User: A lone phenylalanine sits among acidic loop residues at the binding site of this target, a DUF3828 domain-containing protein from Pseudomonadota.

Target: MKKTLFLVCLALLIPSISYANDDSAAKINLVKQVYQEARNPERLSSDILKKYADPSFKKALNVADRAEEGCFDADPIWNSQDPDYQEKVRVSALSNGKVRALLSGRHVDYSVSCSNGTCKISDVGGWKKVLLQCR

Starting minibinder: QPPSLIIRAQHLLRREHNLVEELGPGGDDDPAMVEVRRQIEAVLDAIREEAEAAAAHGDPHLPDLYRRRRRARQQ

The two are predicted to dock like this:
Amino acid sequence: MKKTLFLVCLALLIPSISYANDDSAAKINLVKQVYQEARNPERLSSDILKKYADPSFKKALNVADRAEEGCFDADPIWNSQDPDYQEKVRVSALSNGKVRALLSGRHVDYSVSCSNGTCKISDVGGWKKVLLQCR
Amino acid sequence: QPPSLIIRAQHLLRREHNLVEELGPGGDDDPAMVEVRRQIEAVLDAIREEAEAAAAHGDPHLPDLYRRRRRARQQ
Repeated sequence: MKKTLFLVCLALLIPSISYANDDSAAKINLVKQVYQEARNPERLSSDILKKYADPSFKKALNVADRAEEGCFDADPIWNSQDPDYQEKVRVSALSNGKVRALLSGRHVDYSVSCSNGTCKISDVGGWKKVLLQCR
Repeated sequence: QPPSLIIRAQHLLRREHNLVEELGPGGDDDPAMVEVRRQIEAVLDAIREEAEAAAAHGDPHLPDLYRRRRRARQQ
């Protein structure tokens, strides 16, 4: 009779493991892919961001690309005016649902939304609003 | 805070890419294309000069990558 109690405890552990890896892992993997691509100096940061952007963020990136003077005052992926493309990056989920890329003395926070098994970037470091106002 | 030469180069490269898409074949002779490419070469040369003046032994990758990428598009 006392041995039956141990079988119930094993059933309670399995569901917790399943829920830990769904959206946070997918968002983290997307941001890791951004940095993997950004290590190639031939890839422009705006092109990488457009590849993963949702429609509204892609619109903001396109507005910025057409501006005569340029709208970025730093690389939006590296948060730097002089990127080190080999810099170590640590990617983690924040409690507010954003994904943080931790750089040397800096960070970049990505707004990422997932639907129907696909994740897209909706903003990077608050740039969306600035870029939409760039004429 | 004014953008660095690197950030300026990235913007000009993006403008050249947009002109390539808009103008299509034969666009290399368009005055806007000629001007943006002149500006790109000037900025990339300035980046190379800064790297050399800082006594850095680093390879100025961006100018070399741009020329390789441009040749690849012509093939």

How are replacements in the binder judged?

Model: Each is compared with the working design, the best so far. Every statement about binding, like every structure, comes from prediction rather than measurement.

User: Binder Ile7, in the first helix, rests against the target's Phe72, Asp73, Ala74, Asp75 and Gln81. What does tyrosine in place of Ile7 do?

Model: It is expected to reduce affinity. No reliable pose emerges, perhaps because the ring is too bulky for this loop.

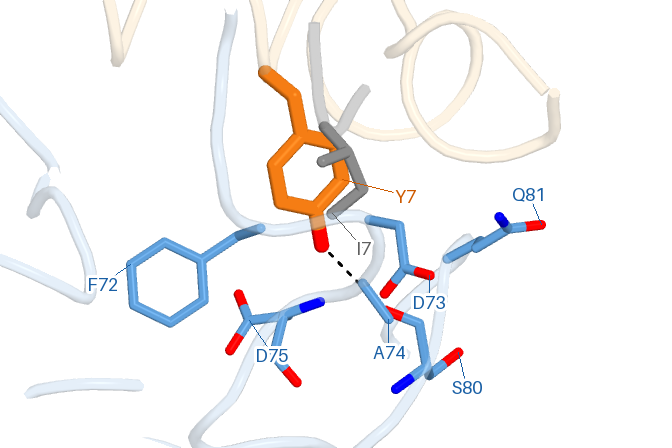
Tyrosine (orange) in place of Ile7 (gray), with target residues including Phe72 and Gln81 in blue. In every panel, a dashed line is a polar contact in that particular model; the text goes by what most predictions agree on, which may be fewer bonds.

User: And glycine in place of Asn18, which grazes target Asp65?

Model: That comes out ahead in the prediction and is carried forward. Glycine makes no lasting contact, so shedding a poorly paired polar group may be what helps.

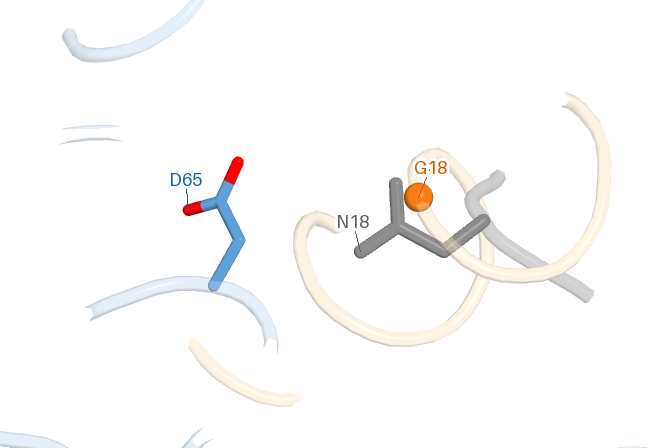
Glycine in place of Asn18, near target Asp65.

User: What about methionine in place of Leu13, which leans on target Leu44?

Model: Predicted affinity is essentially unchanged, and leucine stays. Methionine meets the same residue, suggesting that either greasy side chain serves.

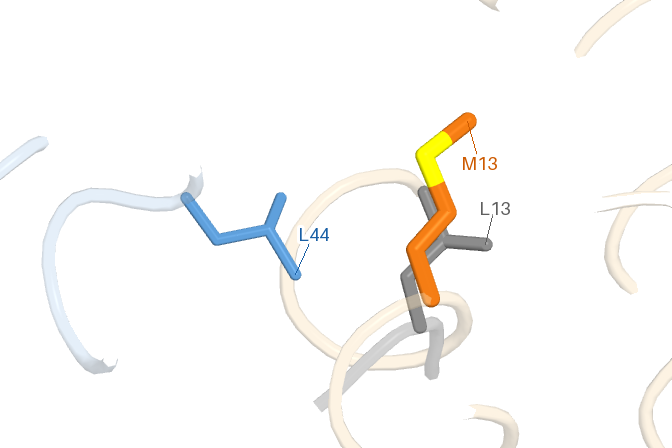
Methionine in place of Leu13, beside target Leu44.

User: In the binder's third helix, Arg68 forms a salt bridge with target Glu42. How does alanine in place of Arg68 fare?

Model: The modelled interface improves, making this the working design. Alanine sits against target Pro41, where a compact nonpolar contact may be worth more than an exposed charge pair.

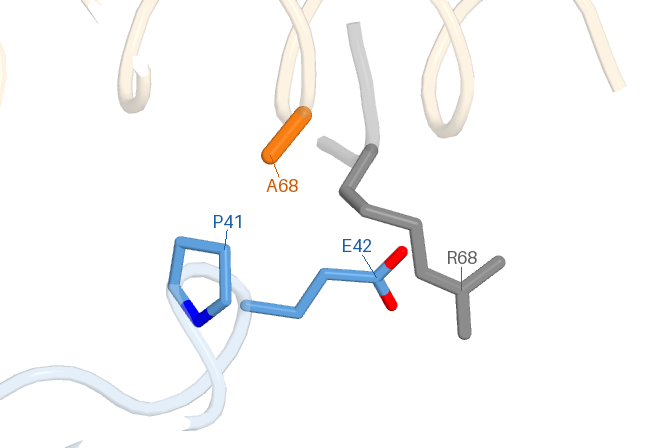
Alanine in place of Arg68, with target Pro41 and Glu42.

User: What happens with alanine in place of Ile7, which lies along the target's Phe72 loop?

Model: The design is predicted to bind far more weakly. It cannot be placed with confidence; a methyl group probably fills too little space.

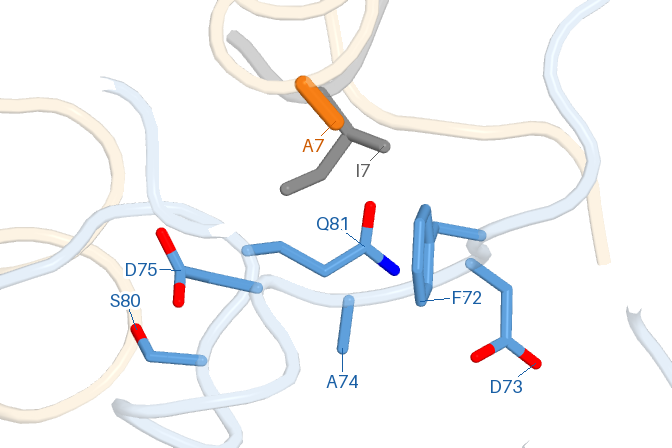
Alanine in place of Ile7, overlaid on the earlier pose near target Phe72 and Gln81.

User: Binder Asp64 touches target Tyr85 and lies near the like-charged target Asp84. What about leucine in place of Asp64?

Model: It is computed to be unfavorable. Leucine meets target Pro41, binder Ala68 shifts from that proline to target Glu42, and binder His61 loses its hydrogen bond to target Asp82. These changes may outweigh any relief from repulsion.

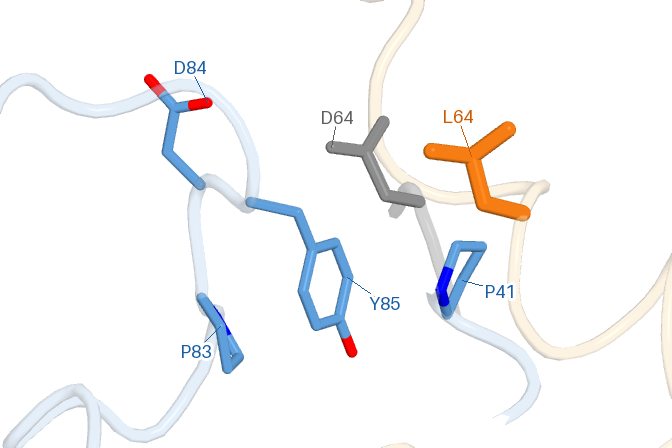
Leucine in place of Asp64, with target Pro41, Asp84 and Tyr85.

User: And threonine in place of Ile7, against the target's Phe72 loop and Gln81?

Model: It comes out far behind in the prediction. Threonine reaches only target Phe72 and Asp73, and binder Ser4 loses a hydrogen bond to target Gln81. Though branched like isoleucine, it is probably too short and polar.

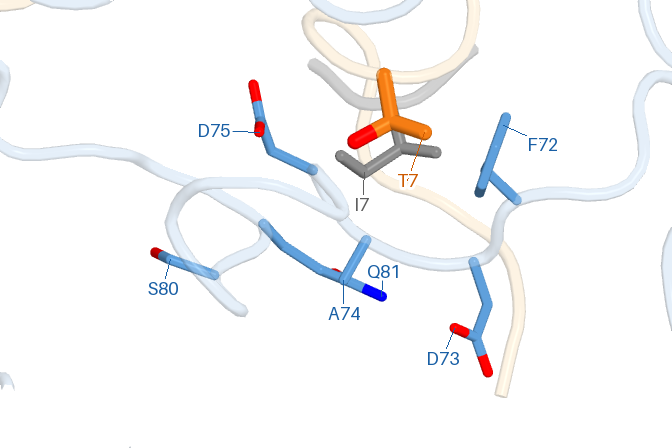
Threonine in place of Ile7, near target Phe72, Asp73 and Gln81.

User: Binder Leu13 touches target Leu44, while binder Gly18 has no steady partner. What about isoleucine in place of Leu13 together with alanine in place of Gly18?

Model: The pair is expected to enhance affinity, and both are kept. Ile13 still meets target Leu44, and Ala18 brushes target Asp65 and Arg66. Binder Gln10 trades target Asp75 for Leu44 and the Ser45 backbone. Alanine may steady the helix, but neither replacement can be credited alone.

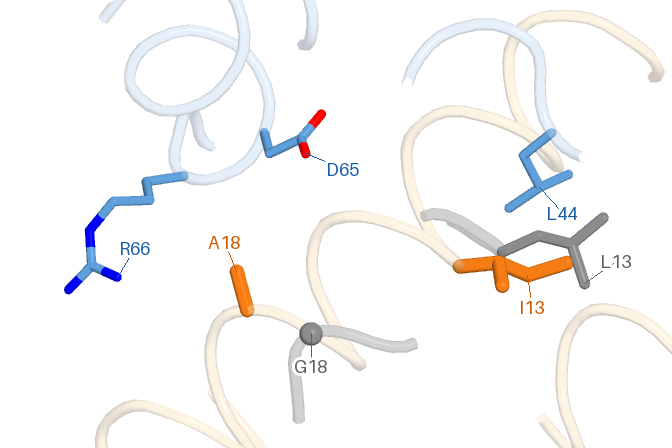
Isoleucine in place of Leu13 and alanine in place of Gly18, with target Leu44, Asp65 and Arg66.

User: Binder Ile7 now touches target Ala74, Asp75 and Gln81. How does alanine in place of Ile7 do in this setting?

Model: The modelled interface again deteriorates sharply, with no dependable pose. The loop apparently still needs isoleucine's bulk.

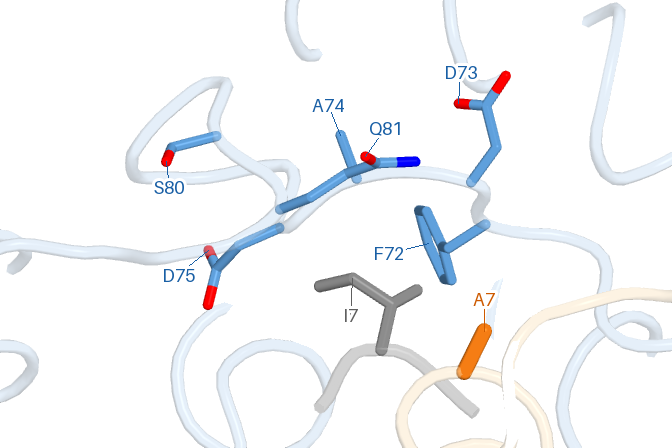
Alanine in place of Ile7, near target Ala74, Asp75 and Gln81.

User: Binder His11 hydrogen-bonds to the target backbone at Ala67 and Gly70 and lies against Glu69 there. What about lysine in place of His11?

Model: It is expected to reduce affinity greatly. No trustworthy pose results; a flexible amine probably cannot reproduce the ring's hydrogen-bond geometry, even beside acidic residues.

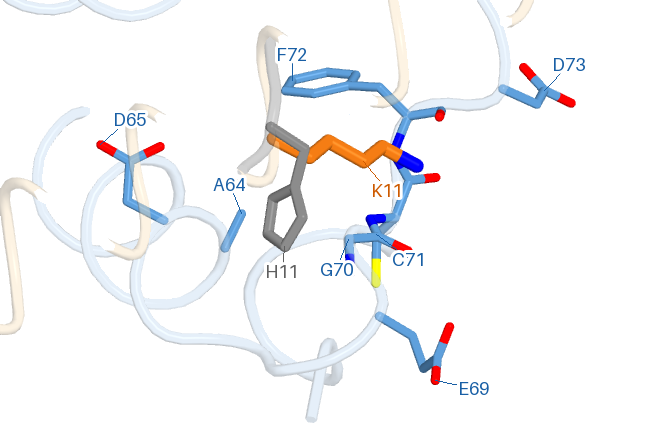
Lysine in place of His11, overlaid on the earlier pose near target Glu69 and Gly70.

User: And phenylalanine in place of His11, at that same stretch of backbone?

Model: That is computed to be strongly unfavorable. The ring still covers target Glu69 and Gly70 but cannot form hydrogen bonds, suggesting that histidine's nitrogens matter along with its shape.

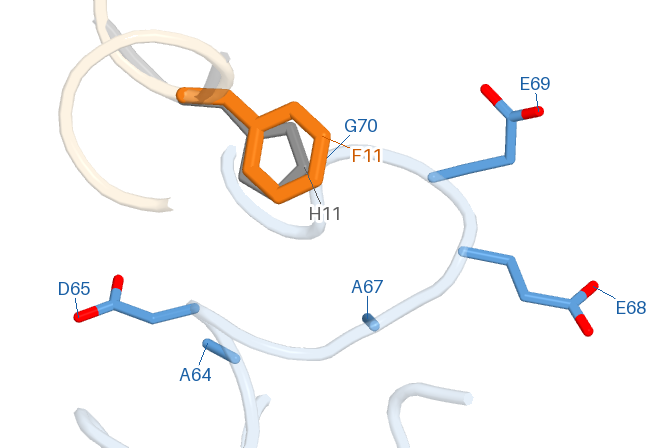
Phenylalanine in place of His11, with target Ala67, Glu69 and Gly70.

User: Binder Pro3, in the opening loop, skims target Phe72, Asp73 and Gln81; binder Ala68 meets target Pro41 and Glu42. What about isoleucine in place of Pro3 with methionine in place of Ala68?

Model: This design is predicted to bind much more weakly. Ile3 touches target Asp73, Met68 exchanges target Pro41 for Leu44, and binder His11 and Arg15 lose their packing against target Ala67. Either replacement might unsettle the first helix.

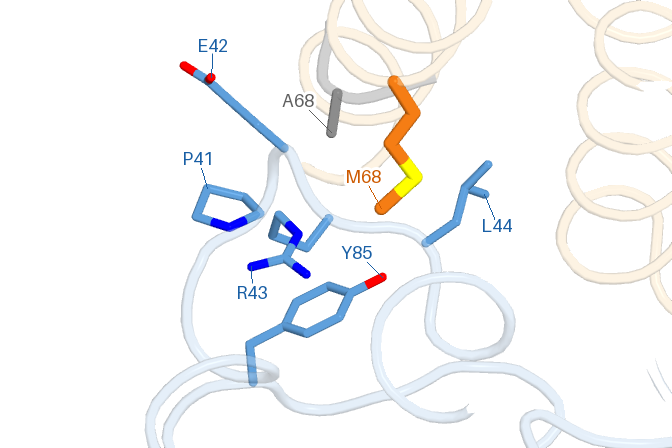
Methionine in place of Ala68 near target Pro41, Glu42 and Leu44, with the old binder overlaid on the new pose.

User: Binder Arg14 forms a salt bridge with target Asp65 and touches target Leu44 and Ser46. What does leucine in place of Arg14 do?

Model: It falls far behind in the prediction and has no convincing pose. Leaving the aspartate without its positive partner is a likely cause.

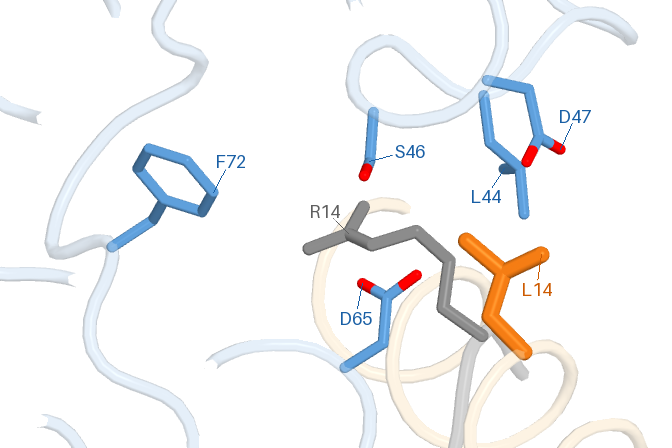
Leucine in place of Arg14, overlaid on the earlier pose near target Leu44 and Asp65.

User: And isoleucine in place of Val43, in the second helix, with no steady target contact?

Model: The prediction is about level, so valine stays. Isoleucine finds no partner either, though binder Ile6 loses touch with target Asp82.

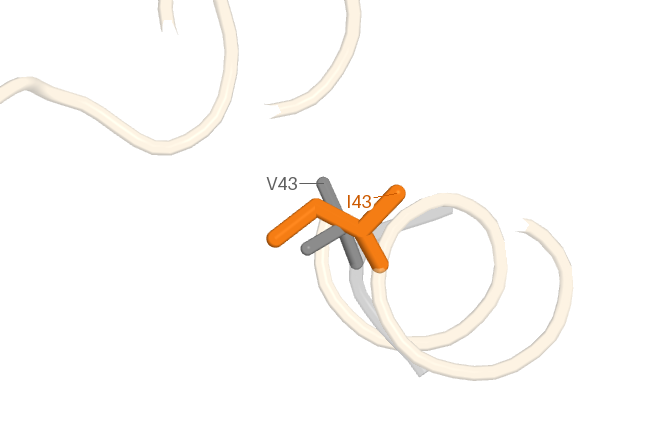
Isoleucine in place of Val43, with no target residue close enough to draw.

User: What about lysine in place of Ala68, which adjoins target Pro41 and Glu42?

Model: The modelled interface deteriorates. Lysine keeps only the glutamate contact, binder Arg71 stops packing against that residue, and binder Arg69 loses its hydrogen bond to target Tyr85. Long side chains seem to fit poorly here, even with a complementary charge.

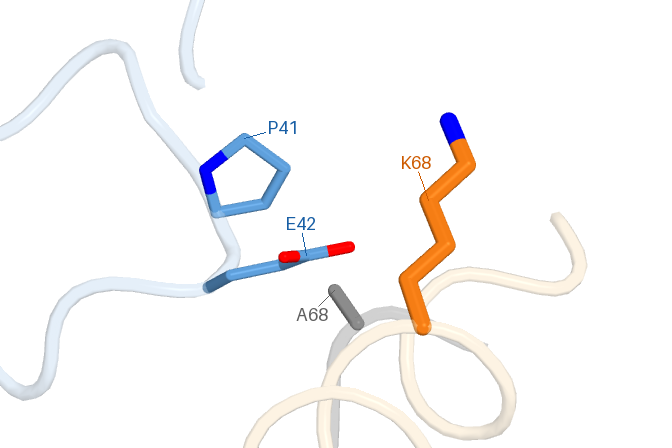
Lysine in place of Ala68, beside target Pro41 and Glu42.

User: Binder Arg15 hydrogen-bonds to the target backbone at Arg66 and Ala67, and binder Arg71 pairs with target Glu42. How does phenylalanine in place of Arg15 with tyrosine in place of Arg71 fare?

Model: Together they are expected to reduce affinity steeply, and the pose is uncertain. Losing those polar links may explain it, but the two effects cannot be separated.

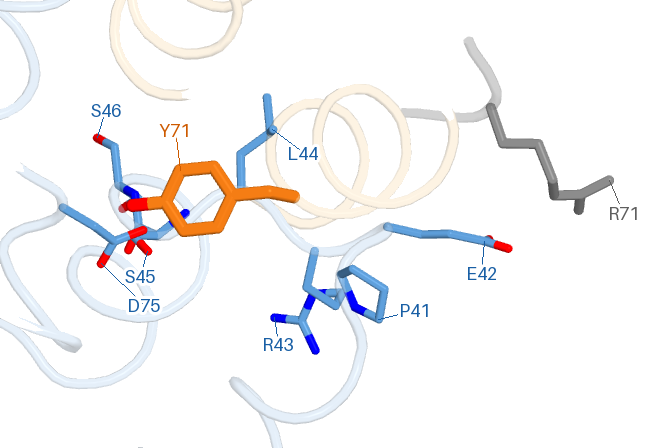
Tyrosine in place of Arg71, overlaid on the earlier pose near target Glu42 and Leu44.

User: And tyrosine in place of Ile6, which rests on target Asp82?

Model: It comes out behind in the prediction. Tyrosine only grazes target Gln81 and Asp82, suggesting a looser fit, although binder Gln10 regains its hydrogen bond to target Asp75.

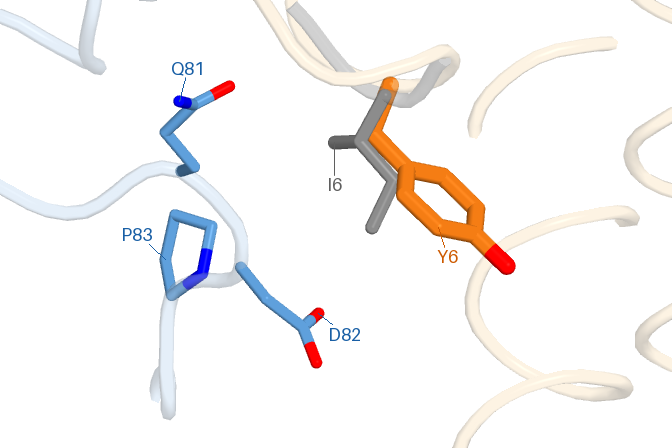
Tyrosine in place of Ile6, with target Gln81, Asp82 and Pro83.

User: What about serine in place of Ile7, at its contact with target Ala74, Asp75 and Gln81?

Model: That is computed to be highly unfavorable, with no reliable placement. Serine is presumably too small and polar to fill the space.

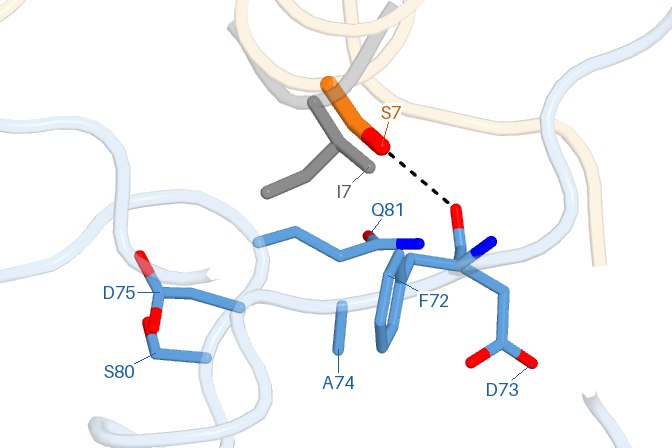
Serine in place of Ile7, near target Ala74, Asp75 and Gln81.

User: Binder Arg69 hydrogen-bonds to the target's Tyr85 and Pro41 backbone and lies against its Leu44. What does leucine in place of Arg69 do?

Model: It is predicted to bind more tightly and becomes the working design. Leucine merely brushes target Leu44, and binder Gln10 loses its hydrogen bond to target Ser45, so the contacts do not explain the gain.

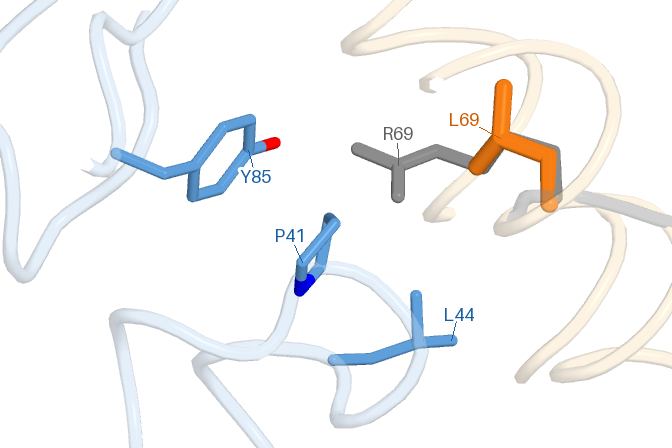
Leucine in place of Arg69, with target Pro41, Leu44 and Tyr85.

User: Which design ranks highest overall?

Model: The one carrying Ile13, Ala18, Ala68 and Leu69, which has a confidently modelled interface and is predicted to bind far more tightly than the start.

Its sequence: QPPSLIIRAQHLIRREHALVEELGPGGDDDPAMVEVRRQIEAVLDAIREEAEAAAAHGDPHLPDLYRALRRARQQ

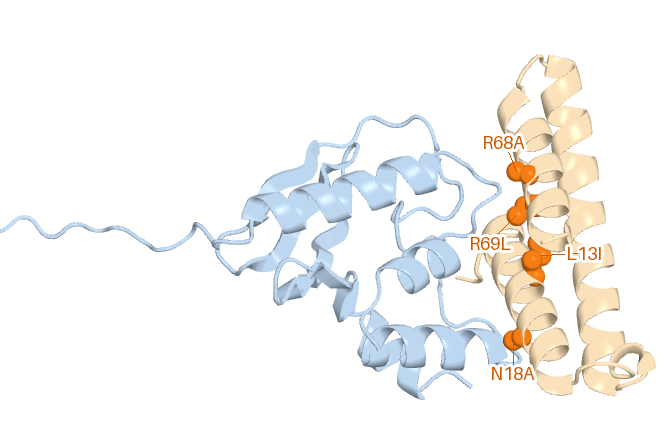
The whole final complex, with the target pale blue, the binder pale orange and side chains that differ from the start as orange spheres.

User: What does this target want from a binder?

Model: The predictions favor a first helix anchored by isoleucine at position 7 against the target's Phe72 loop, histidine at 11 bonding to the target backbone, and arginine at 14 paired with target Asp65. Binder Arg15 and Arg71 look worth keeping, though they are only tested together.

Elsewhere on the binder, they favor isoleucine at 6, a nonpolar side chain at 13, small residues at 18 and 68, aspartate over leucine at 64, and leucine over arginine at 69. They disfavor small or polar side chains at 7, tyrosine at 6 or 7, lysine or phenylalanine at 11, leucine at 14, and long charged side chains at 68.